# Fitting a minibinder to a Niabella aldehyde dehydrogenase

The target is a Niabella protein listed as an aldehyde dehydrogenase, possibly just one domain of it.

Target sequence: MVYHNFIDLLNDLIRINNDRIAGYEKAVAELKEEQDNYLKSIFGKMIIISHDHNTDLARLVDFLGGEATTGTTGAGKLYRLWLDVKTIFTGITDKRTVLEVAEKVESAARNAYKEALNEPGLPDELSNLLIAQEATLTESEHQIRALRNASSG

The site combines a helical stretch from Asp56 to Leu64, a segment from Gly121 to Leu129, and the N-terminal Val2, Tyr3 and Phe6. A 71-residue minibinder faces it, mainly with helices 1 and 3.

Starting binder: MIRYSREDLRAARDRIRALVKKYNLDFTPEVRRKLKKIDDRIESEPSEDVFNLLLRLFLQVRRRIDERARR

Here is the predicted structure of the unmutated complex.
Amino acid sequence: MVYHNFIDLLNDLIRINNDRIAGYEKAVAELKEEQDNYLKSIFGKMIIISHDHNTDLARLVDFLGGEATTGTTGAGKLYRLWLDVKTIFTGITDKRTVLEVAEKVESAARNAYKEALNEPGLPDELSNLLIAQEATLTESEHQIRALRNASSG
Amino acid sequence: MIRYSREDLRAARDRIRALVKKYNLDFTPEVRRKLKKIDDRIESEPSEDVFNLLLRLFLQVRRRIDERARR
């Protein structure tokens, strides 16, 4: 299959987004107080964005003749860059640090998209979809950073 | 370097045709017309432009399938 490199990159992004979903779901489950409702809504937004992004990424994989991933087996170069952030994200037990970690999570996910966009020979229509998803992650990172800055006071 | 062989472009077209058939979109004149133009270009000038046309059509087909599922 000629498009193996593209399929590998797209599946890495799917893996990263699955990890984001799992981590944000866990973080939401730990936020039980009424004063946390706005934060829960922001994390819920990140979960929805991640699912929507993966729907489109899986369609691109299907178009290329590949199979969209369900796990981390055979993870490629983008996912390996993500592993350090994943470790931090899965270790969160403290509400005070959750925004700092979330900001790192969104930043690392955005950087994985930027690295994917550096792939040589990426067709314009693949690039356009990834650019749009990266732009959405830029907004997510800025929103988390603003919440973190307001909290740190 | 990625090359846009006729074989690879035909495979992508065939995946689109399978979706169109599976979801009964075969009778959409717009989709049929677009596939005909793409078929001709696959044979005469396989290129990144043809790849991009196929991908745009594929995404349009997927969007129509999604809209039906919401109802």

Every structure here is computed, and every binding outcome is inferred from those structures without any measurement. All mutations are in the binder, and each design is compared with the parent sequence, the best one so far.

## Helix 3 and the target's central helix

Problem: Binder Phe58 lies against the target's Arg59, Asp62 and Phe63, while binder Asp66 forms a salt bridge with that arginine. Might changing phenylalanine 58 to leucine and aspartate 66 to glutamate weaken binding?

Solution: Yes, far poorer binding is expected, with no reliable placement on the target. Glutamate keeps the charge, but its extra length may spoil the salt bridge; leucine could also be responsible.

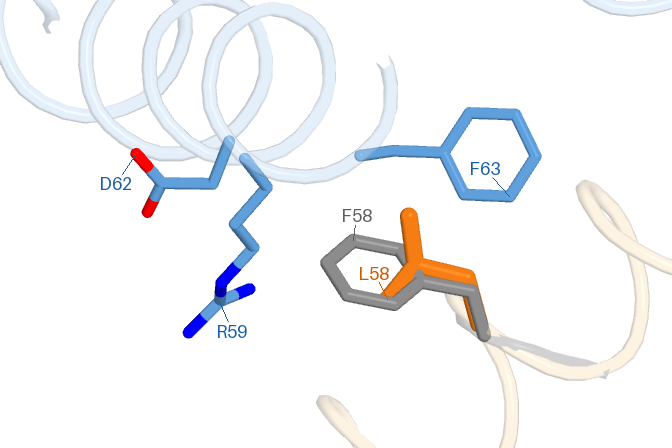
Phenylalanine 58 to leucine by target Arg59, Asp62 and Phe63, with old side chains gray, new ones orange and the target blue. Throughout, dashed lines are the polar contacts of just the one model drawn; the text follows the consensus of the predictions, so the two can differ.

Problem: Next to binder Phe58, Leu59 has no lasting target contact. Would binding be better or worse after phenylalanine 58 to asparagine and leucine 59 to arginine?

Solution: Better, by prediction, and this becomes the parent sequence. Asn58 keeps only the contact with target Phe63, and the new arginine grazes target Leu129. Binder Arg62 gains a salt bridge to target Asp62, perhaps because losing the ring has made room.

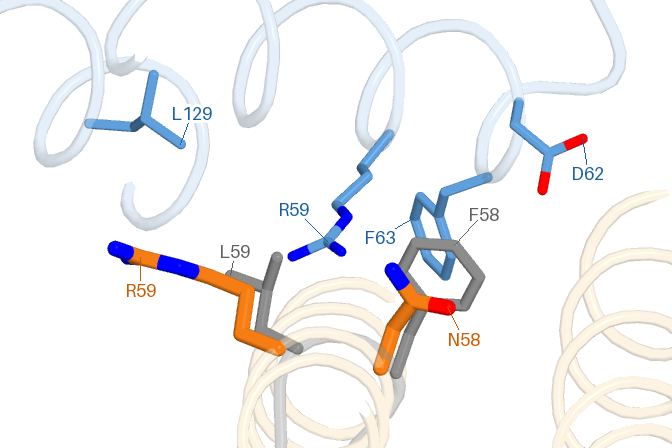
Phenylalanine 58 to asparagine and leucine 59 to arginine, with target Arg59, Asp62, Phe63 and Leu129.

## Around binder position 51

Problem: Binder Phe51 nestles among target Tyr3, Phe63, Leu64 and Pro123, and binder Leu54 also meets Phe63. How does predicted affinity respond to phenylalanine 51 to arginine and leucine 54 to alanine?

Solution: It falls steeply, and no credible complex emerges. A charge among greasy residues is probably costly, and alanine offers Phe63 less surface.

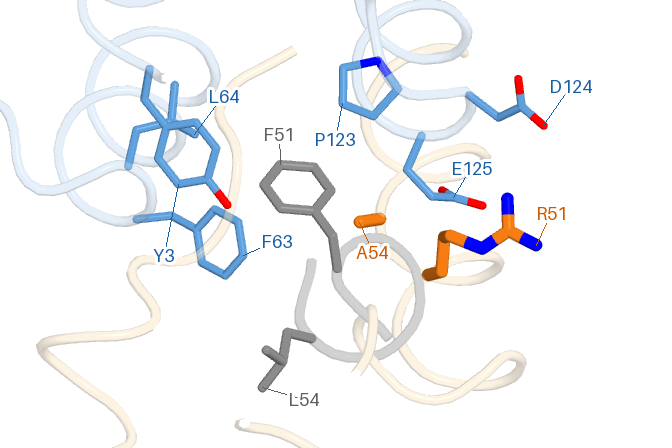
Phenylalanine 51 to arginine and leucine 54 to alanine, with target Tyr3, Phe63, Leu64 and Pro123.

Problem: Binder Arg62 pairs with target Asp62 but also presses against the like-charged target Arg59. Does arginine 62 to methionine, together with phenylalanine 51 to tyrosine, favor or disfavor binding?

Solution: The pair strongly disfavors predicted binding, leaving the pose uncertain. The added hydroxyl may lack a partner in the nonpolar pocket, and methionine cannot form a salt bridge.

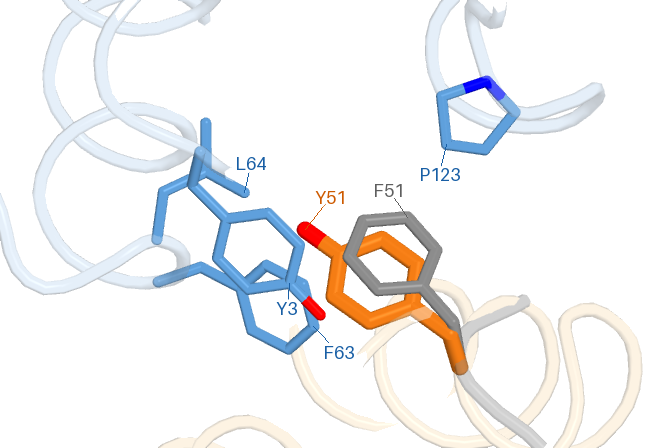
Phenylalanine 51 to tyrosine, with target Tyr3, Phe63, Leu64 and Pro123.

Problem: Binder Ile16 only brushes target Phe63, while Phe51 occupies the pocket. Might isoleucine 16 to threonine with phenylalanine 51 to methionine bind more poorly?

Solution: No, predicted binding is similar, and the parent sequence stays. Thr16 still brushes the ring, and Met51 keeps target Tyr3, Phe63 and Pro123 while losing Leu64. A flexible, nonpolar chain can apparently stand in for phenylalanine.

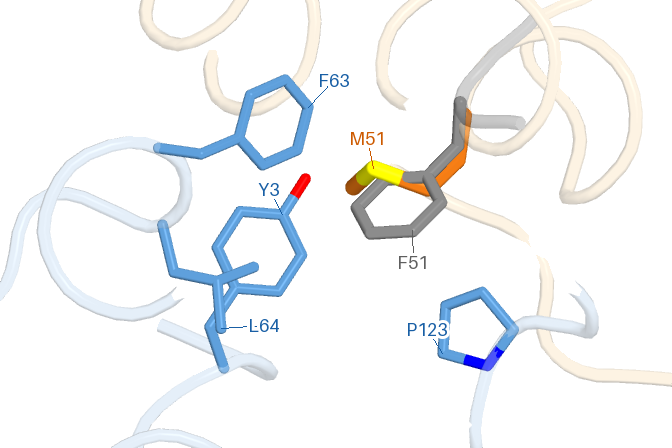
Phenylalanine 51 to methionine, with target Tyr3, Phe63, Leu64 and Pro123.

## Where helices 1 and 3 share the site

Problem: Binder Ala12 touches target Phe63, and binder Arg56 makes a salt bridge with target Glu125. Would the binder hold the target more or less tightly after alanine 12 to leucine and arginine 56 to lysine?

Solution: More tightly, the prediction says, and both mutations are carried forward. Leu12 reaches target Tyr3 as well as Phe63, and binder Arg15 and Ile16 settle against Phe63. Lys56 touches Glu125 without the salt bridge, so fuller nonpolar packing is the likelier explanation.

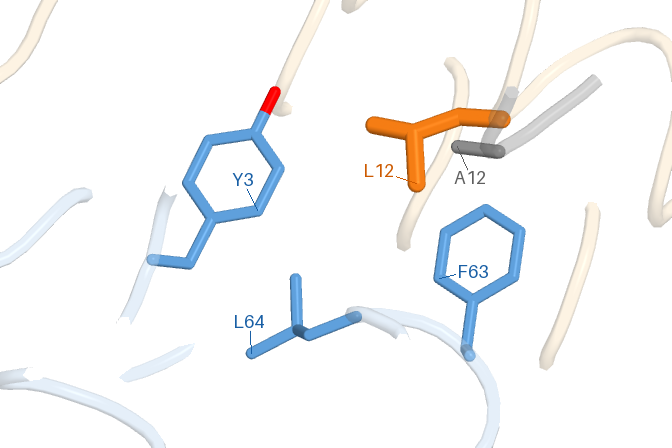
Alanine 12 to leucine, with target Tyr3, Phe63 and Leu64.

Problem: Binder Glu48 skims target Leu122, Pro123 and Asp124, and Phe51 now contacts target Tyr3, Leu64 and Pro123. What happens to predicted affinity with glutamate 48 to serine and phenylalanine 51 to glutamine?

Solution: It drops sharply, with no dependable pose. Glutamine is close to the tolerated methionine in size, so its polarity is a plausible cause, though serine may contribute.

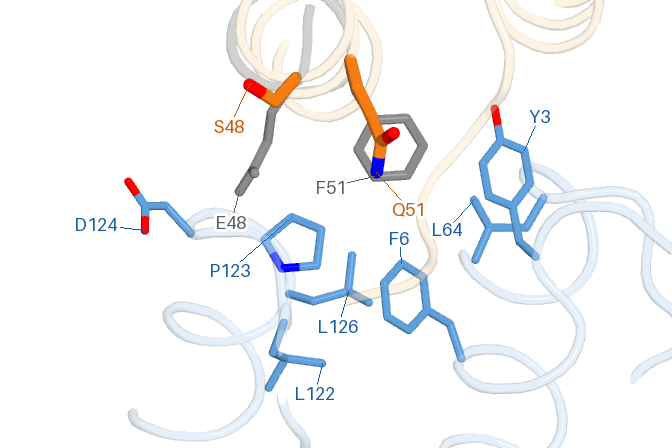
Glutamate 48 to serine and phenylalanine 51 to glutamine, with target Tyr3, Leu64, Pro123 and Asp124.

Problem: Binder Arg15 rests on target Phe63 and hydrogen-bonds to its backbone, while binder Asp66 pairs with target Arg59. Do arginine 15 to lysine and aspartate 66 to tyrosine help or hinder binding?

Solution: They hinder it greatly in the model, which finds no convincing complex. Lysine may not reproduce arginine's hydrogen bond, and tyrosine gives up the charge pair.

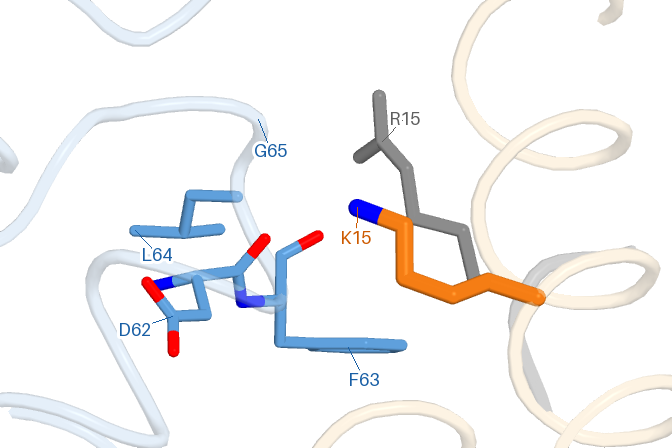
Arginine 15 to lysine, with target Asp62, Phe63, Leu64 and Gly65.

Problem: Binder Leu12 and Phe51 both touch target Tyr3. Might the variant with leucine 12 to phenylalanine and phenylalanine 51 to tryptophan bind more weakly?

Solution: Yes, much weaker binding is expected, and its placement is unresolved. Two enlarged side chains may overcrowd the space around Tyr3.

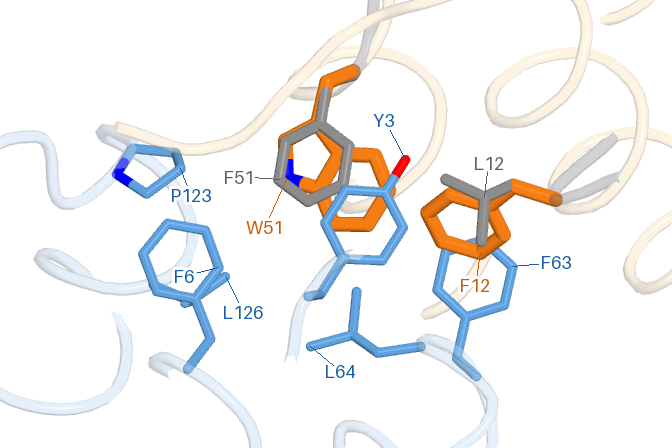
Leucine 12 to phenylalanine and phenylalanine 51 to tryptophan, with target Tyr3, Phe63, Leu64 and Pro123.

Problem: Binder Leu54 and Asn58 both lean on target Phe63. Is binding better or worse after leucine 54 to valine and asparagine 58 to aspartate?

Solution: Far worse, by prediction, with no trustworthy pose. Valine has less reach, and aspartate brings a negative charge close to the ring and to target Asp62; either could matter.

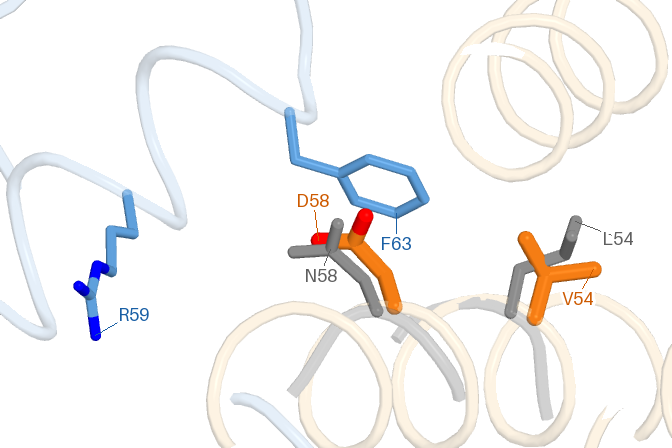
Leucine 54 to valine and asparagine 58 to aspartate, with target Arg59 and Phe63.

Problem: Binder Asp8 touches target Val2, near where Leu12 and Phe51 meet target Tyr3. How does predicted affinity change with aspartate 8 to valine, leucine 12 to phenylalanine and phenylalanine 51 to threonine?

Solution: It plunges, and the binder has no settled position. Threonine is probably too small and polar for the pocket, although the other mutations cloud the reading.

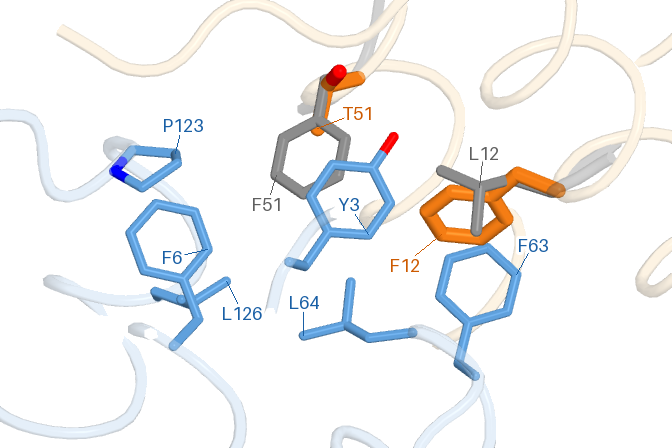
Leucine 12 to phenylalanine and phenylalanine 51 to threonine, with target Tyr3, Phe63, Leu64 and Pro123.

Problem: Binder Arg15, Leu54 and Asn58 all contact target Phe63. Do arginine 15 to isoleucine, leucine 54 to methionine and asparagine 58 to phenylalanine favor or disfavor binding?

Solution: They heavily disfavor predicted binding, and no clear pose remains. Isoleucine's side chain cannot hydrogen-bond to the target backbone, one possible cause among these changes around the same ring.

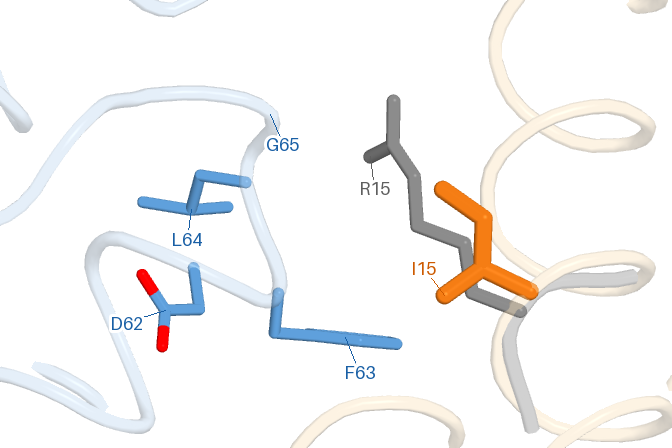
Arginine 15 to isoleucine, with target Asp62, Phe63, Leu64 and Gly65.

Problem: Binder Leu12 covers target Tyr3 and Phe63, and binder Leu55 spans target Phe63, Glu125 and Leu126. Might leucine 12 to tyrosine with leucine 55 to alanine bind more poorly?

Solution: Yes, far poorer binding is expected, without a reliable complex. Tyrosine may crowd one spot while alanine leaves a gap at the other.

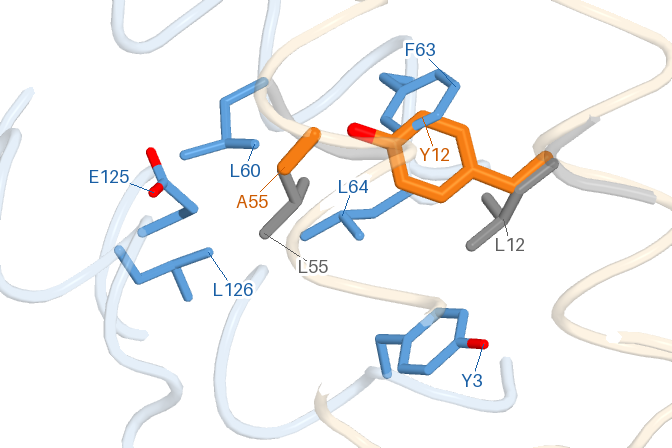
Leucine 12 to tyrosine and leucine 55 to alanine, with target Tyr3, Phe63, Glu125 and Leu126.

## The rim and its links to the core

Problem: Binder Ser5 has no lasting target contact, Leu55 lies in the core, and Arg62 abuts target Arg59. Would binding be better or worse after serine 5 to methionine, leucine 55 to valine and arginine 62 to tryptophan?

Solution: Better, according to the model, making this the parent sequence. Val55 keeps leucine's partners, binder Phe51 gains target Leu126, and Met5 makes no steady contact. Trp62 lies against target Arg59, plausibly replacing repulsion with a favorable pairing of ring and cation, though no design separates these effects.

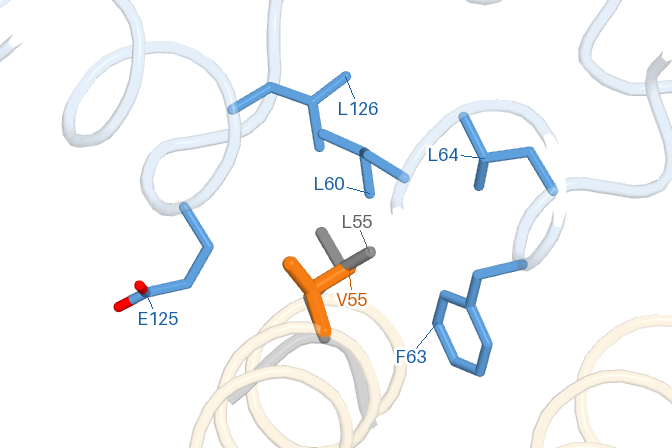
Leucine 55 to valine, with target Leu60, Phe63, Leu64, Glu125 and Leu126.

Problem: Binder Asp8 touches target Val2, and binder Asn58 touches target Phe63. What do aspartate 8 to leucine and asparagine 58 to serine do to predicted affinity?

Solution: It falls. Leu8 contacts target Tyr3 instead of Val2, and Ser58 still meets Phe63. These contacts do not clearly explain the loss.

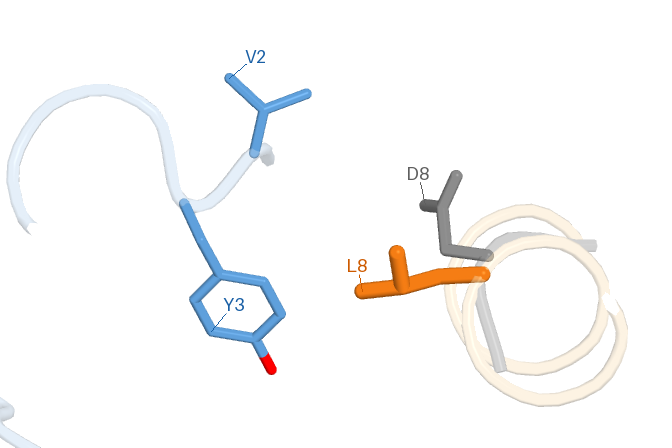
Aspartate 8 to leucine, with target Val2 and Tyr3.

Problem: Binder Leu12 meets target Tyr3 and Phe63, Lys56 meets target Glu125, and Trp62 meets target Arg59. Do leucine 12 to tyrosine, lysine 56 to isoleucine and tryptophan 62 to phenylalanine favor binding?

Solution: They strongly disfavor it in the prediction, which yields no firm pose. Every design with a ring at position 12 fares this way, suggesting limited room, but each carries other mutations too.

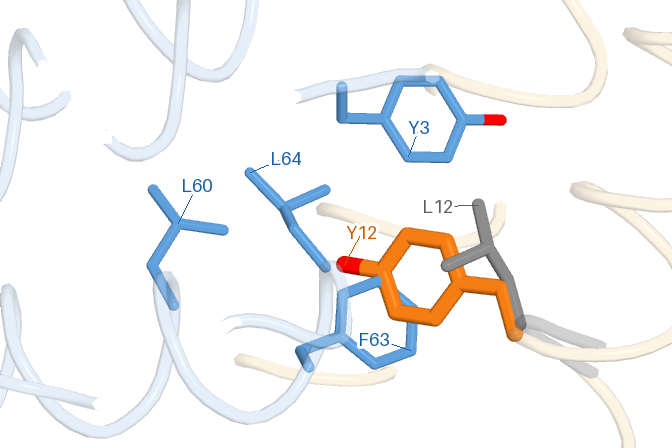
Leucine 12 to tyrosine, with target Tyr3, Leu60, Phe63 and Leu64.

Problem: Binder Arg3 grazes target Val2, Tyr3, Phe6 and Gly121, and binder Arg59 now forms a salt bridge with target Asp56. Might arginine 3 to glutamine with arginine 59 to leucine weaken binding?

Solution: No, it is expected to be similar, and the parent sequence stands. Neither new residue keeps a steady target contact, so that salt bridge seems dispensable, perhaps because it lies at the edge.

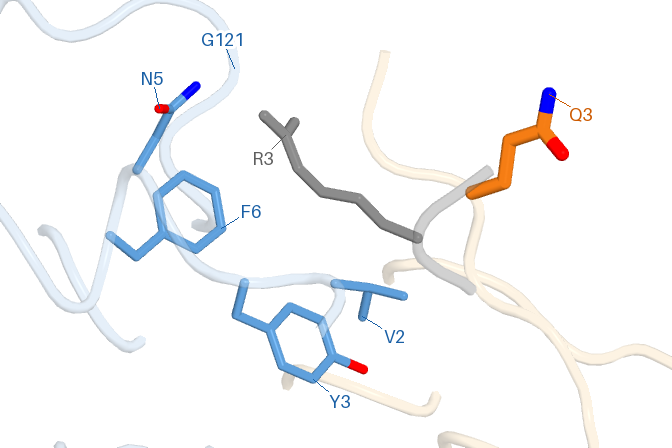
Arginine 3 to glutamine, with target Val2, Tyr3, Phe6 and Gly121.

Problem: Binder Tyr4 lightly touches target Phe6 and Pro123, and binder Lys56 rests against target Glu125. Would the variant with tyrosine 4 to asparagine and lysine 56 to glutamate bind better or worse?

Solution: Worse, in the prediction. Asn4 loses those light contacts, and Glu56 sits against Glu125, where the like charges probably repel.

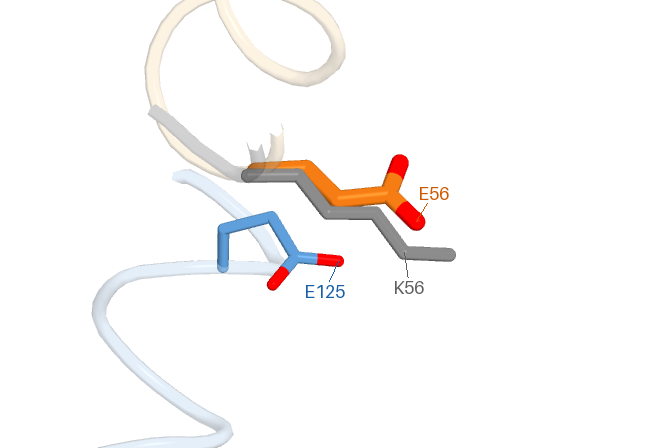
Lysine 56 to glutamate, with target Glu125.

Problem: Binder Met1 has no lasting target contact, while Asn58 touches target Phe63. How does predicted affinity respond to methionine 1 to serine and asparagine 58 to phenylalanine?

Solution: It holds steady, so neither mutation is kept. Ser1 stays clear of the target, and Phe58 reaches target Arg59, Leu60 and Phe63. Binder Leu54 and Val55 lose their contact with Phe63, however, so the ring may simply trade one patch of packing for another.

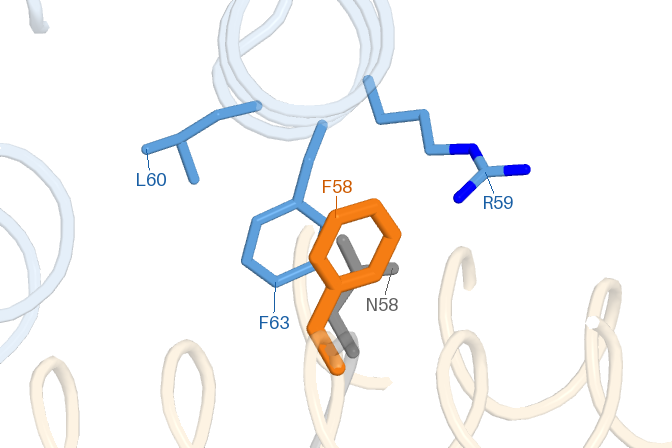
Asparagine 58 to phenylalanine, with target Arg59, Leu60 and Phe63.

## What this target wants

The best design overall is the one that introduces Met5, Val55 and Trp62 while inheriting Leu12, Lys56, Asn58 and Arg59. It is predicted to bind far better than the starting binder, with a confidently modelled interface.

Final binder: MIRYMREDLRALRDRIRALVKKYNLDFTPEVRRKLKKIDDRIESEPSEDVFNLLVKLNRQVWRRIDERARR

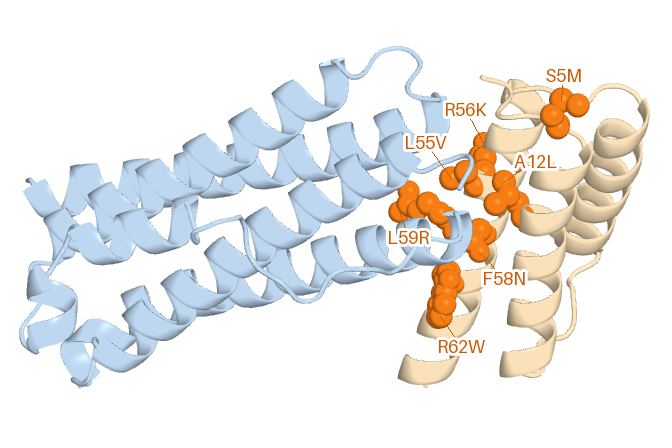
The final complex, with the target pale blue, the binder pale orange and side chains that differ from the start as orange spheres.

The predictions favor a snug, largely nonpolar core. Binder Leu12, Ile16, Leu54 and Val55 gather around target Phe63, while binder Phe51 fills the pocket of target Tyr3, Leu64, Pro123 and Leu126. Position 51 suits phenylalanine or methionine, position 12 leucine, and position 55 valine or leucine. Position 58 accepts either asparagine or phenylalanine.

Around that core, they favor keeping binder Arg15 and Asn52, which hydrogen-bond to the target backbone, and a positive side chain at position 56 beside target Glu125. Target Arg59 is well matched by the binder's Trp62 and Asp66.

Since mutations always come in groups here, the warnings are inferences. The predictions argue against rings at binder position 12, polar or oversized residues at 51, and an acid at 56 or 58. Even conservative replacements of binder Arg15, Leu54 or Asp66 appear only in designs predicted to bind far worse.